# Refining a minibinder against NIF3

The starting design is a 90-residue helical minibinder that rests its third and fourth helices on NGG1p interacting factor NIF3, from Bdellovibrionota.

Target: MKKIVFFVPIDHSEAVKEAVFKAGAGKIGHYDQCCFETLGTGQFRPLEGSSAFLGLVGEVEKVEEMRVEMVCENNLIGSVIDALKIAHPYETPAYEVYSLEEY

Starting design: GEERLSEEEIERKLAEIMERLAEILRENGIDPEAIEELLEEFREVFKNNPNFANVVIAGAFASYRETFSPEDREKIFALMREFKKLVRLR

Co-folded model of the target and the binder:
């Protein structure tokens, strides 16, 4: 079992969730579309050599985003990551994958 | 900030991205009628609910994922990155 966590702008969270659910994430027993999400503030400071597209070099940027987490079967995680990369509005989506112990 | 593009330039660049996507799908043996249906669905979703347009491509990619070579998967990811840049310039 895997847990995937990703970060997405608020106005895109429903679309990206739909894509990863269609790829098979978020299934628990007789329930599908299972996730937990939290509204938060993402933060970064662009460094020299970063794209001028987002923010100014040396200045901290803050953006509102959803932190979305859900479980996924081991054999589906590759397809789920691919769906995330395609559906996400950013060129390089922020995401993490954890292996979960079973009890 | 990036400069914004005119509506005409966005439509032209979108058409180029969609044709390149169609070519990759054809090279992978996907039925021409299925390709046309996919592109029409993408255009319609982009017009009516643009935040969901990428879901159309993600769904098709999931359906055909095992058909694509790793190299062709990366080409599709690159096209989607170009599309995302285009949308930001709108």
């Amino acid at each position: 079992m895997k847990k995937i966590v990703f970060f997405v702008p608020i106005d895109h969270s429903e679309a990206v969730k739909e894509a990863v659910f269609k790829a098979g994430a978020g299934k628990i027993g007789h329930y599908d579309q299972c996730c937990f999400e939290t509204l938060g503030t993402g933060q970064f400071r662009p460094l020299e050599g970063s794209s001028a597209f987002l923010g100014l070099v040396g200045e901290v940027e803050k953006v509102e985003e959803m932190r979305v987490e859900m479980v996924c079967e081991n054999n589906l995680i590759g397809s789920v990551i691919d769906a995330l990369k395609i559906a996400h509005p950013y060129e390089t989506p922020a995401y993490e994958v954890y292996s979960l112990e079973e009890y | 900030g990036e400069e914004r593009l005119s509506e005409e330039e966005i439509e032209r660049k979108l058409a180029e991205i969609m044709e390149r996507l169609a070519e990759i799908l054809r090279e992978n043996g996907i039925d021409p009628e299925a390709i046309e249906e996919l592109l029409e669905e993408f255009r319609e979703v982009f017009k009516n609910n643009p935040n969901f347009a990428n879901v159309v491509i993600a769904g098709a990619f999931a359906s055909y994922r095992e058909t694509f070579s790793p190299e062709d998967r990366e080409k599709i990811f690159a096209l989607m990155r170009e599309f995302k840049k285009l949308v930001r310039l709108r």

Helix 3 of the binder lies across two target helices, one bearing Ala15 and the other Asp82 and Ile86. Helix 4 also covers Ile86 and reaches the loop running from the target's His88 to Glu91. All structures and binding changes here are computed, and none has been checked by measurement.

## Along helix 3

The first mutant combines I24V, L25F and N54T. The binder's Ile24 and Leu25 have no steady target contact, while its Asn54 hydrogen-bonds to the target's Ile86 backbone and packs against Ala87. Due to these mutations, the predicted interaction is reinforced, and all three are carried forward. Thr54 keeps the Ala87 contact without the hydrogen bond, and Val24 and Phe25 stay off the target. The binder's Val55 now reaches the target's Lys22, while the binder's Lys84 loses its bond to the Tyr90 backbone. No single mutation can be given the credit.

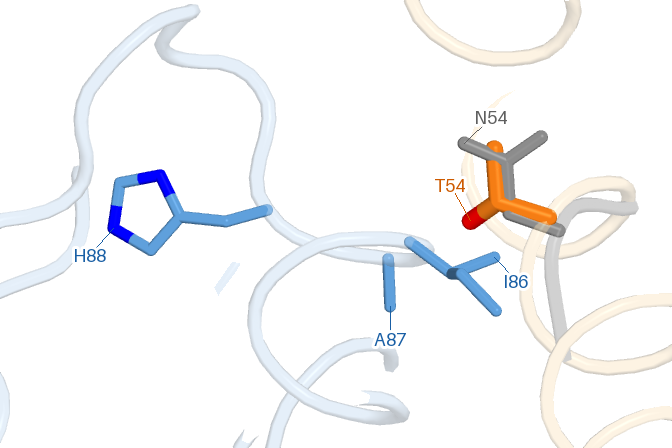
N54T beside the target's Ile86, Ala87 and His88, with the old side chain gray, the new one orange and target residues blue. Throughout, dashed lines are the polar contacts of just the one model drawn; a bond that most other predictions lack is treated as absent in the text.

N51K replaces a binder asparagine that hydrogen-bonds to the target's Asp11 backbone and rests on His12. Following this mutation, the binder is predicted to bind about as strongly as the best design so far, so Asn51 stays. Lysine keeps the His12 contact and forms a salt bridge with Asp11, apparently an even trade.

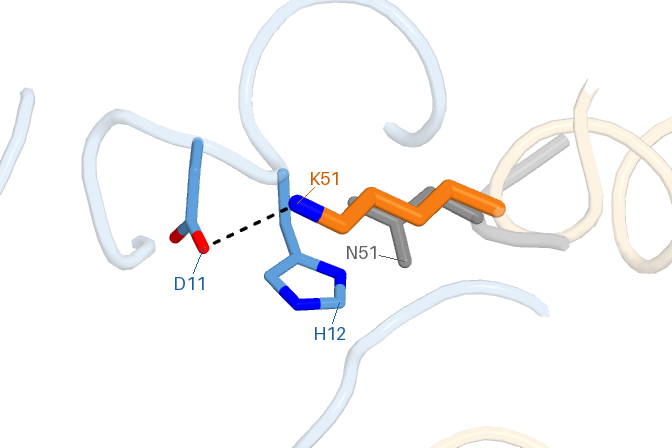
N51K with the target's Asp11 and His12.

R65M changes a binder arginine that lies against the target's Gly78, Ser79 and Asp82, forming a salt bridge with the aspartate. Predicted binding is greatly reduced, and the mutation is dropped. Of these partners, methionine retains only Ser79. It is long and flexible but uncharged, so the missing salt bridge is a likely cause.

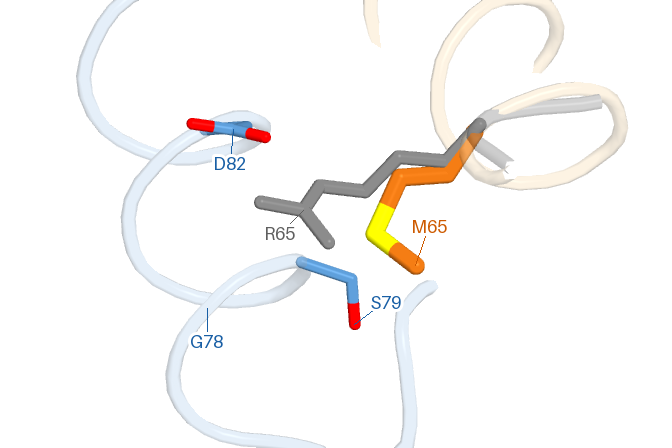
R65M with the target's Gly78, Ser79 and Asp82.

T54M, F61R and K84L come together. The binder's Thr54 touches the target's Ala87, Phe61 covers Asp82 and Ile86, and Lys84 hydrogen-bonds to the target backbone at Lys85, Ile86 and His88. The modelled interaction is severely undermined, and the set is discarded. The mutant cannot be placed reliably on the target, so its contacts are unknown. Leucine's side chain cannot donate hydrogen bonds and arginine brings charge to a nonpolar patch, but the blame cannot be apportioned.

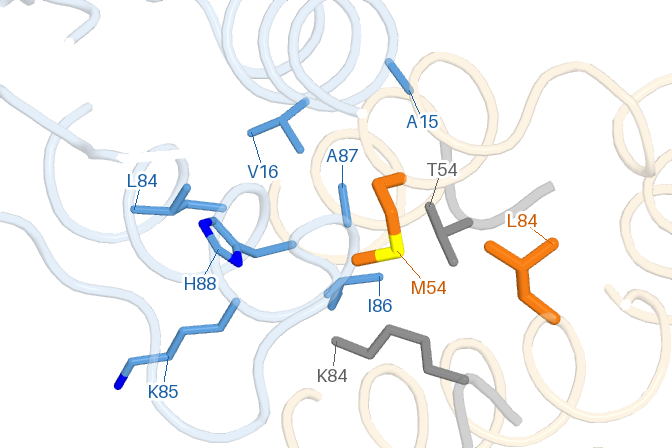
K84L and T54M, laid onto the earlier design's pose, near the target's Ala15, Lys85, Ile86, Ala87 and His88.

R65E reverses the charge of the binder residue paired with the target's Asp82. The mutant is expected to bind more weakly, so Arg65 remains. Glu65 touches and hydrogen-bonds to Ser79, while the binder's Arg73 takes up a salt bridge with Asp82. This partial compensation may explain why glutamate costs less than methionine.

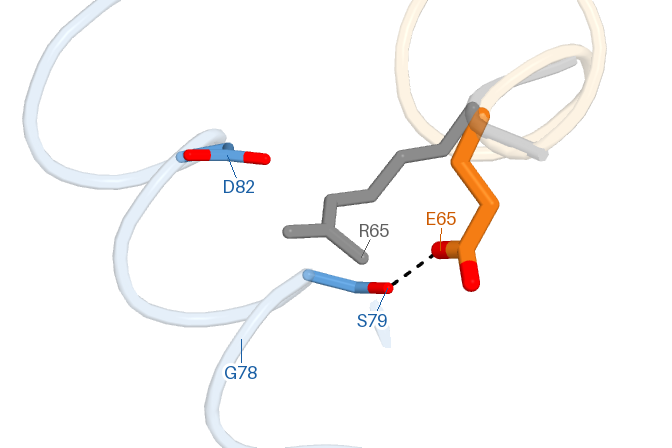
R65E with the target's Gly78, Ser79 and Asp82.

## Aromatic side chains and their neighbors

F52I alters the binder ring lying across the target's Glu14, Ala15 and Glu18. Computed binding falls sharply, and the mutation is set aside. Isoleucine reaches only Ala15, and the neighboring Asn51 loses its hydrogen bond to the target's Asp11. A broad ring probably covers this surface in a way that a branched side chain cannot.

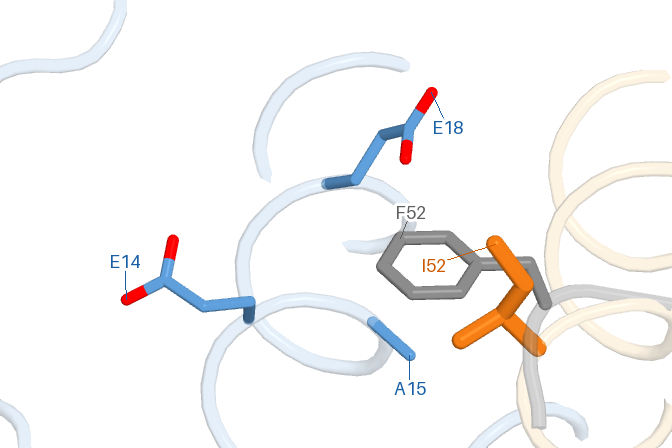
F52I with the target's Glu14, Ala15 and Glu18.

F77Y adds a hydroxyl to a helix 4 ring that packs against the target's Asp82 and Ile86. Due to this mutation, the predicted interaction is badly weakened, so Phe77 stays. Tyrosine hydrogen-bonds to Asp82 and contacts the target's Lys85 and Ile86. The contacts alone do not explain the loss, though burying a hydroxyl may cost more than its bond repays.

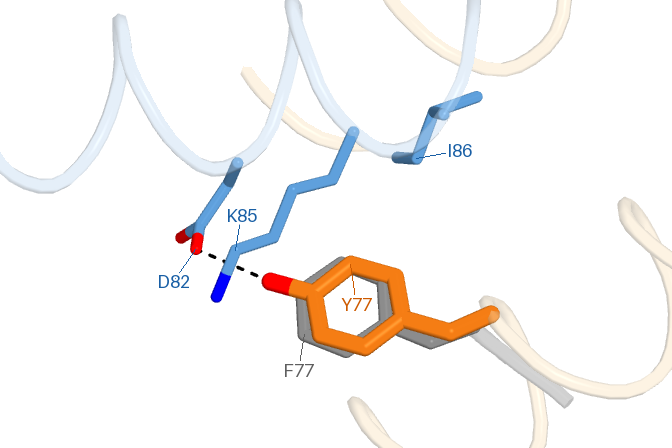
F77Y with the target's Asp82, Lys85 and Ile86.

The next mutant carries F52H, V55Q and A62G. The binder's Phe52 spans the target's Glu14, Ala15 and Glu18, Val55 touches Ala15, Glu18, Ala19 and Lys22, and Ala62 meets Ala23. Following these mutations, the binder is predicted to bind more weakly, and none is kept. His52 retains only Ala15, and Gly62 has no steady partner. Gln55 touches Glu18 and hydrogen-bonds to Lys22 but leaves both alanines. Their combined loss of nonpolar packing is a plausible cause.

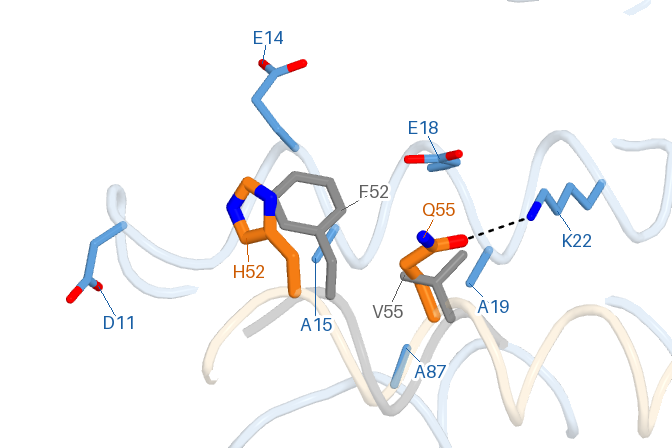
V55Q and F52H with the target's Glu14, Ala15, Glu18, Ala19 and Lys22.

G1L, T54I and I57W each enlarge a binder residue. Gly1 is off the interface, Thr54 touches the target's Ala87, and Ile57 touches Ile86. Predicted binding is much reduced, and the set is dropped. Leu1 remains away from the target and Ile54 contacts both Ile86 and Ala87, but Trp57 finds no steady partner. The binder's Asn51 also lets go of Asp11 and His12. Added bulk may shift helix 3, though no mutation is tested alone.

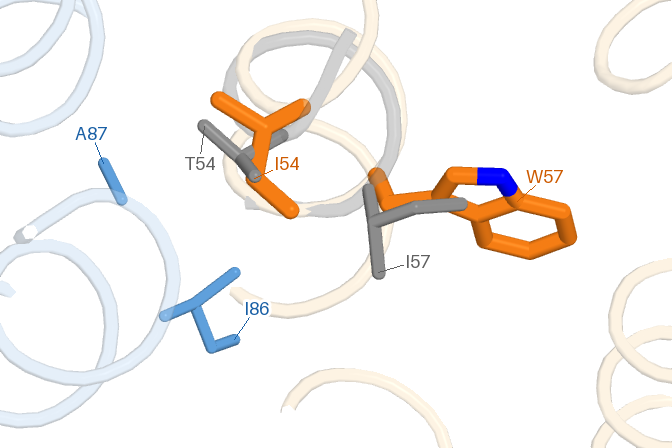
T54I and I57W with the target's Ile86 and Ala87.

F52V shrinks the binder side chain covering the target's Glu14, Ala15 and Glu18. The modelled interaction is strongly undermined, so Phe52 stays. Valine only grazes Ala15, while the binder's Asn51 loses its bond to Asp11 and Thr54 leaves Ala87. The ring seems to help seat this whole stretch of helix.

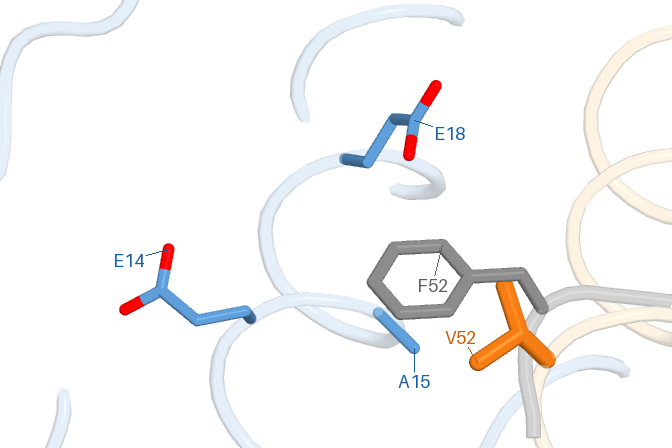
F52V with the target's Glu14, Ala15 and Glu18.

## Helix 4 and the face of helix 3

R81N shortens a binder residue that rests against the target's Glu91. Following this mutation, the binder is expected to bind more strongly, and Asn81 joins the best design so far. Asparagine still touches Glu91, and the binder's Lys84 gains packing against His88. That contact also appears in mutants that fare worse, so it does not by itself explain the gain.

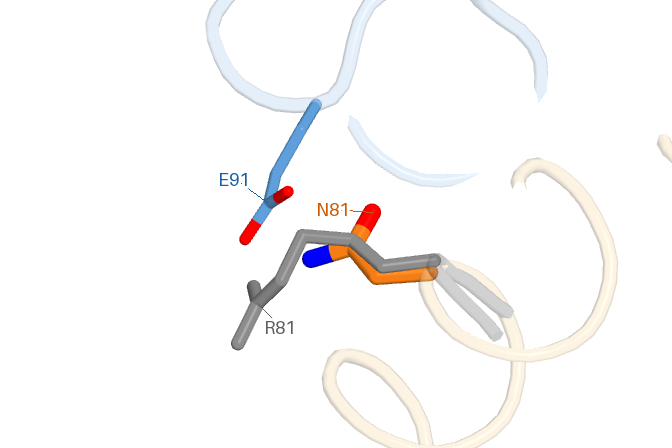
R81N with the target's Glu91.

F52V is now tried alongside Asn81, in a design where the binder's Phe52 contacts the target's Glu14 and Ala15. Computed binding again drops steeply, and the mutation is discarded. Valine touches only Ala15, and the binder's Asn51 bond to Asp11 and Thr54 contact with Ala87 both disappear. The preference for the ring apparently survives the change in helix 4.

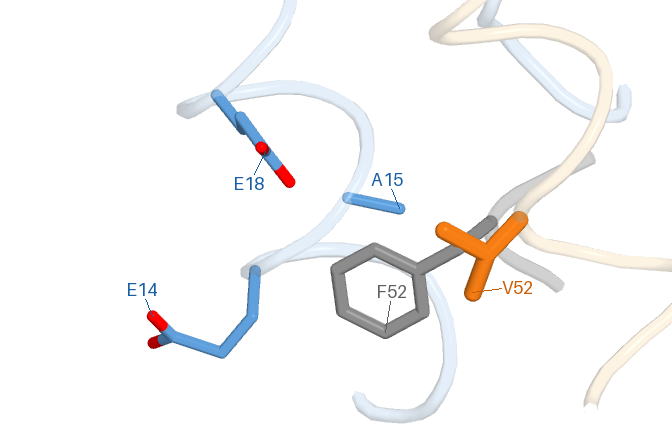
F52V in the Asn81 design, with the target's Glu14, Ala15 and Glu18.

A58F replaces a small binder residue tucked against the target's Ala83 and Ile86. Due to this mutation, the predicted interaction suffers greatly, so Ala58 stays. The ring keeps both partners and adds Ala19, Lys22, Ala23 and Asp82, but the binder's Val55 loses Lys22 and Ala62 loses Ala23. It probably acts as a wedge, gaining contacts at its neighbors' expense.

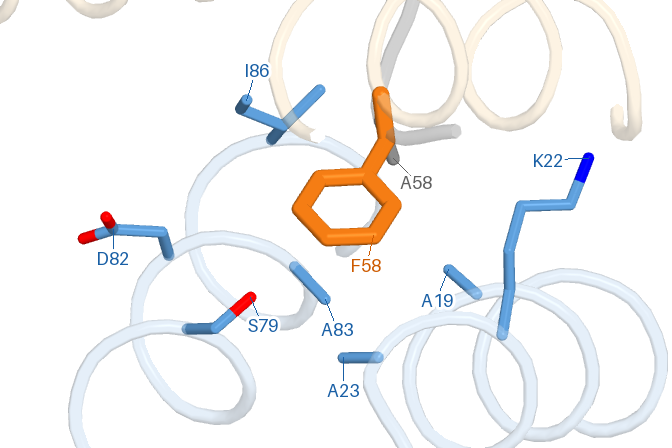
A58F among the target's Ala19, Lys22, Ala23, Asp82, Ala83 and Ile86.

F52A removes the binder ring from the target's Glu14 and Ala15. The mutant is predicted to bind more weakly and is not kept. Ala52 has no steady contact, the binder's Asn51 loses its bond to Asp11, and Ala58 leaves Ala83. Yet the penalty is smaller than with valine or isoleucine, so lost coverage is only part of the story. Their branching near the backbone may also suit this helix poorly.

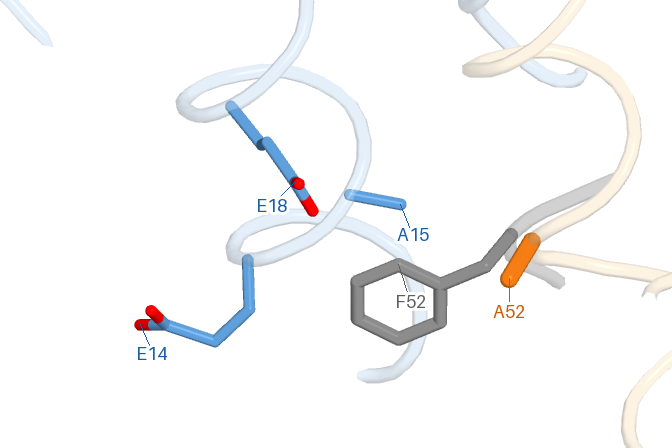
F52A with the target's Glu14, Ala15 and Glu18.

## The rim and its surroundings

F68L changes a binder loop residue with no steady target contact. Predicted binding improves, and Leu68 is carried forward. Leucine also stays off the target, so the contacts offer no explanation. An effect on how the loop positions helices 3 and 4 is possible.

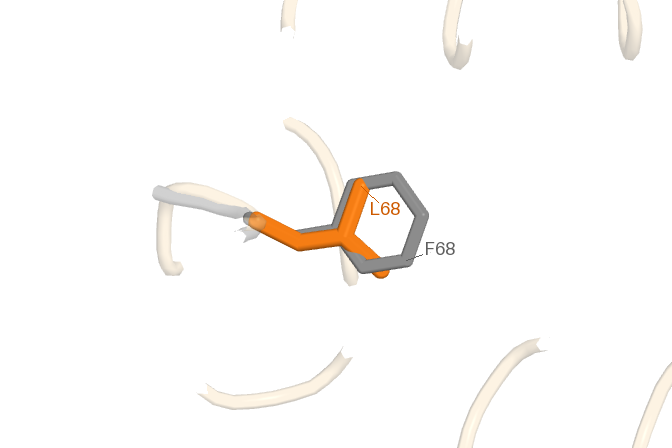
F68L, with no target residue close enough to be drawn.

N51K returns in this updated design, where the binder's Asn51 still bonds to the target's Asp11 backbone and touches His12. The modelled interaction is essentially undisturbed, and Asn51 is retained. Lysine packs against both residues and forms a salt bridge with Asp11, again suggesting that either polar arrangement serves.

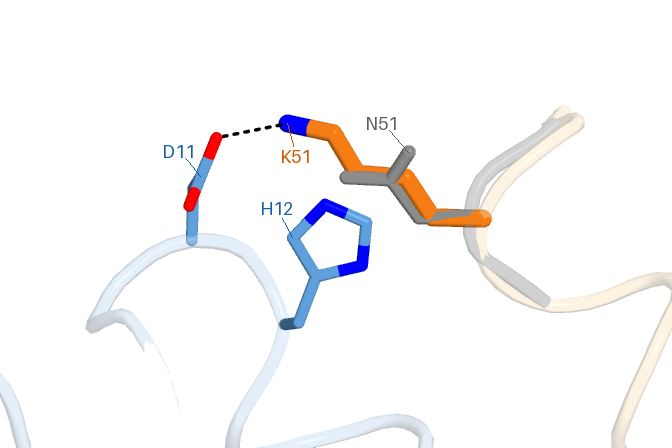
N51K in the Leu68 design, with the target's Asp11 and His12.

Another mutant combines L38A, N51K and F61V. The binder's Leu38 is off the interface, Asn51 engages the target's Asp11 and His12, and Phe61 covers Asp82 and Ile86. Following these mutations, the binder is expected to bind about as strongly as before, and the set is not adopted. Ala38 makes no steady contact, Lys51 pairs with Asp11 and touches His12, and Val61 keeps only Ile86. The binder's Arg65 now packs against Asp82, and Arg73 forms a salt bridge with it. Thr54 gains contact with Ile86 but loses a hydrogen bond to the Ala87 backbone. These adjustments may offset the missing ring.

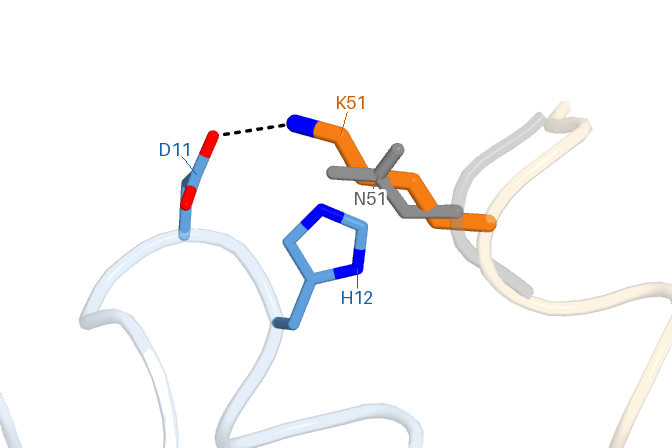
N51K from this combined mutant, with the target's Asp11 and His12.

K47R exchanges a helix 2 lysine that has no steady target contact. Predicted binding is about unchanged, so the binder keeps Lys47. Arginine preserves the charge and likewise stays off the target, which probably explains the similar result.

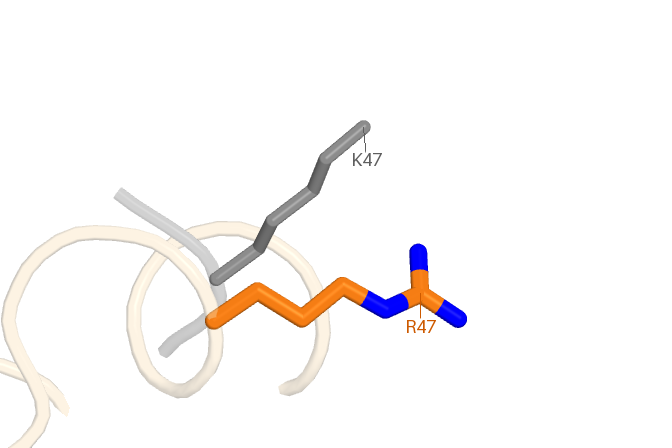
K47R, with no target residue near enough to be shown.

## The complete interface

The best design overall carries I24V, L25F, N54T, F68L and R81N. It is predicted to bind far better than the starting design, with a confidently modelled interface.

Final design: GEERLSEEEIERKLAEIMERLAEVFRENGIDPEAIEELLEEFREVFKNNPNFATVVIAGAFASYRETLSPEDREKIFALMNEFKKLVRLR

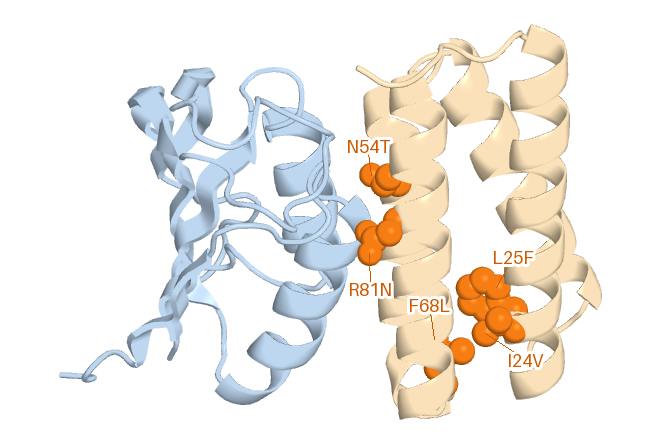
The final complex, with the target pale blue, the binder pale orange and side chains that differ from the start as orange spheres.

The predictions favor a closely fitted nonpolar center. The binder's Ile57, Ala58, Phe61, Phe77 and Met80 surround the target's Ile86, while Phe52, Val55 and Ala62 cover the helix running from Glu14 to Ala23. Phenylalanine beats every substitute tried at position 52 and beats tyrosine at 77. Position 58 favors a small side chain, whereas 61 tolerates valine, at least alongside other mutations.

Around this center, the predictions favor Arg65 opposite the target's Asp82, Asn81 beside Glu91, and either asparagine or lysine at 51 facing Asp11. The binder's Thr54 and Lys84 hydrogen-bond to the target backbone, although neither is tested alone. The changes to avoid are shrinking Phe52, enlarging Ala58 to a ring, adding a hydroxyl to Phe77 and removing the positive charge at 65.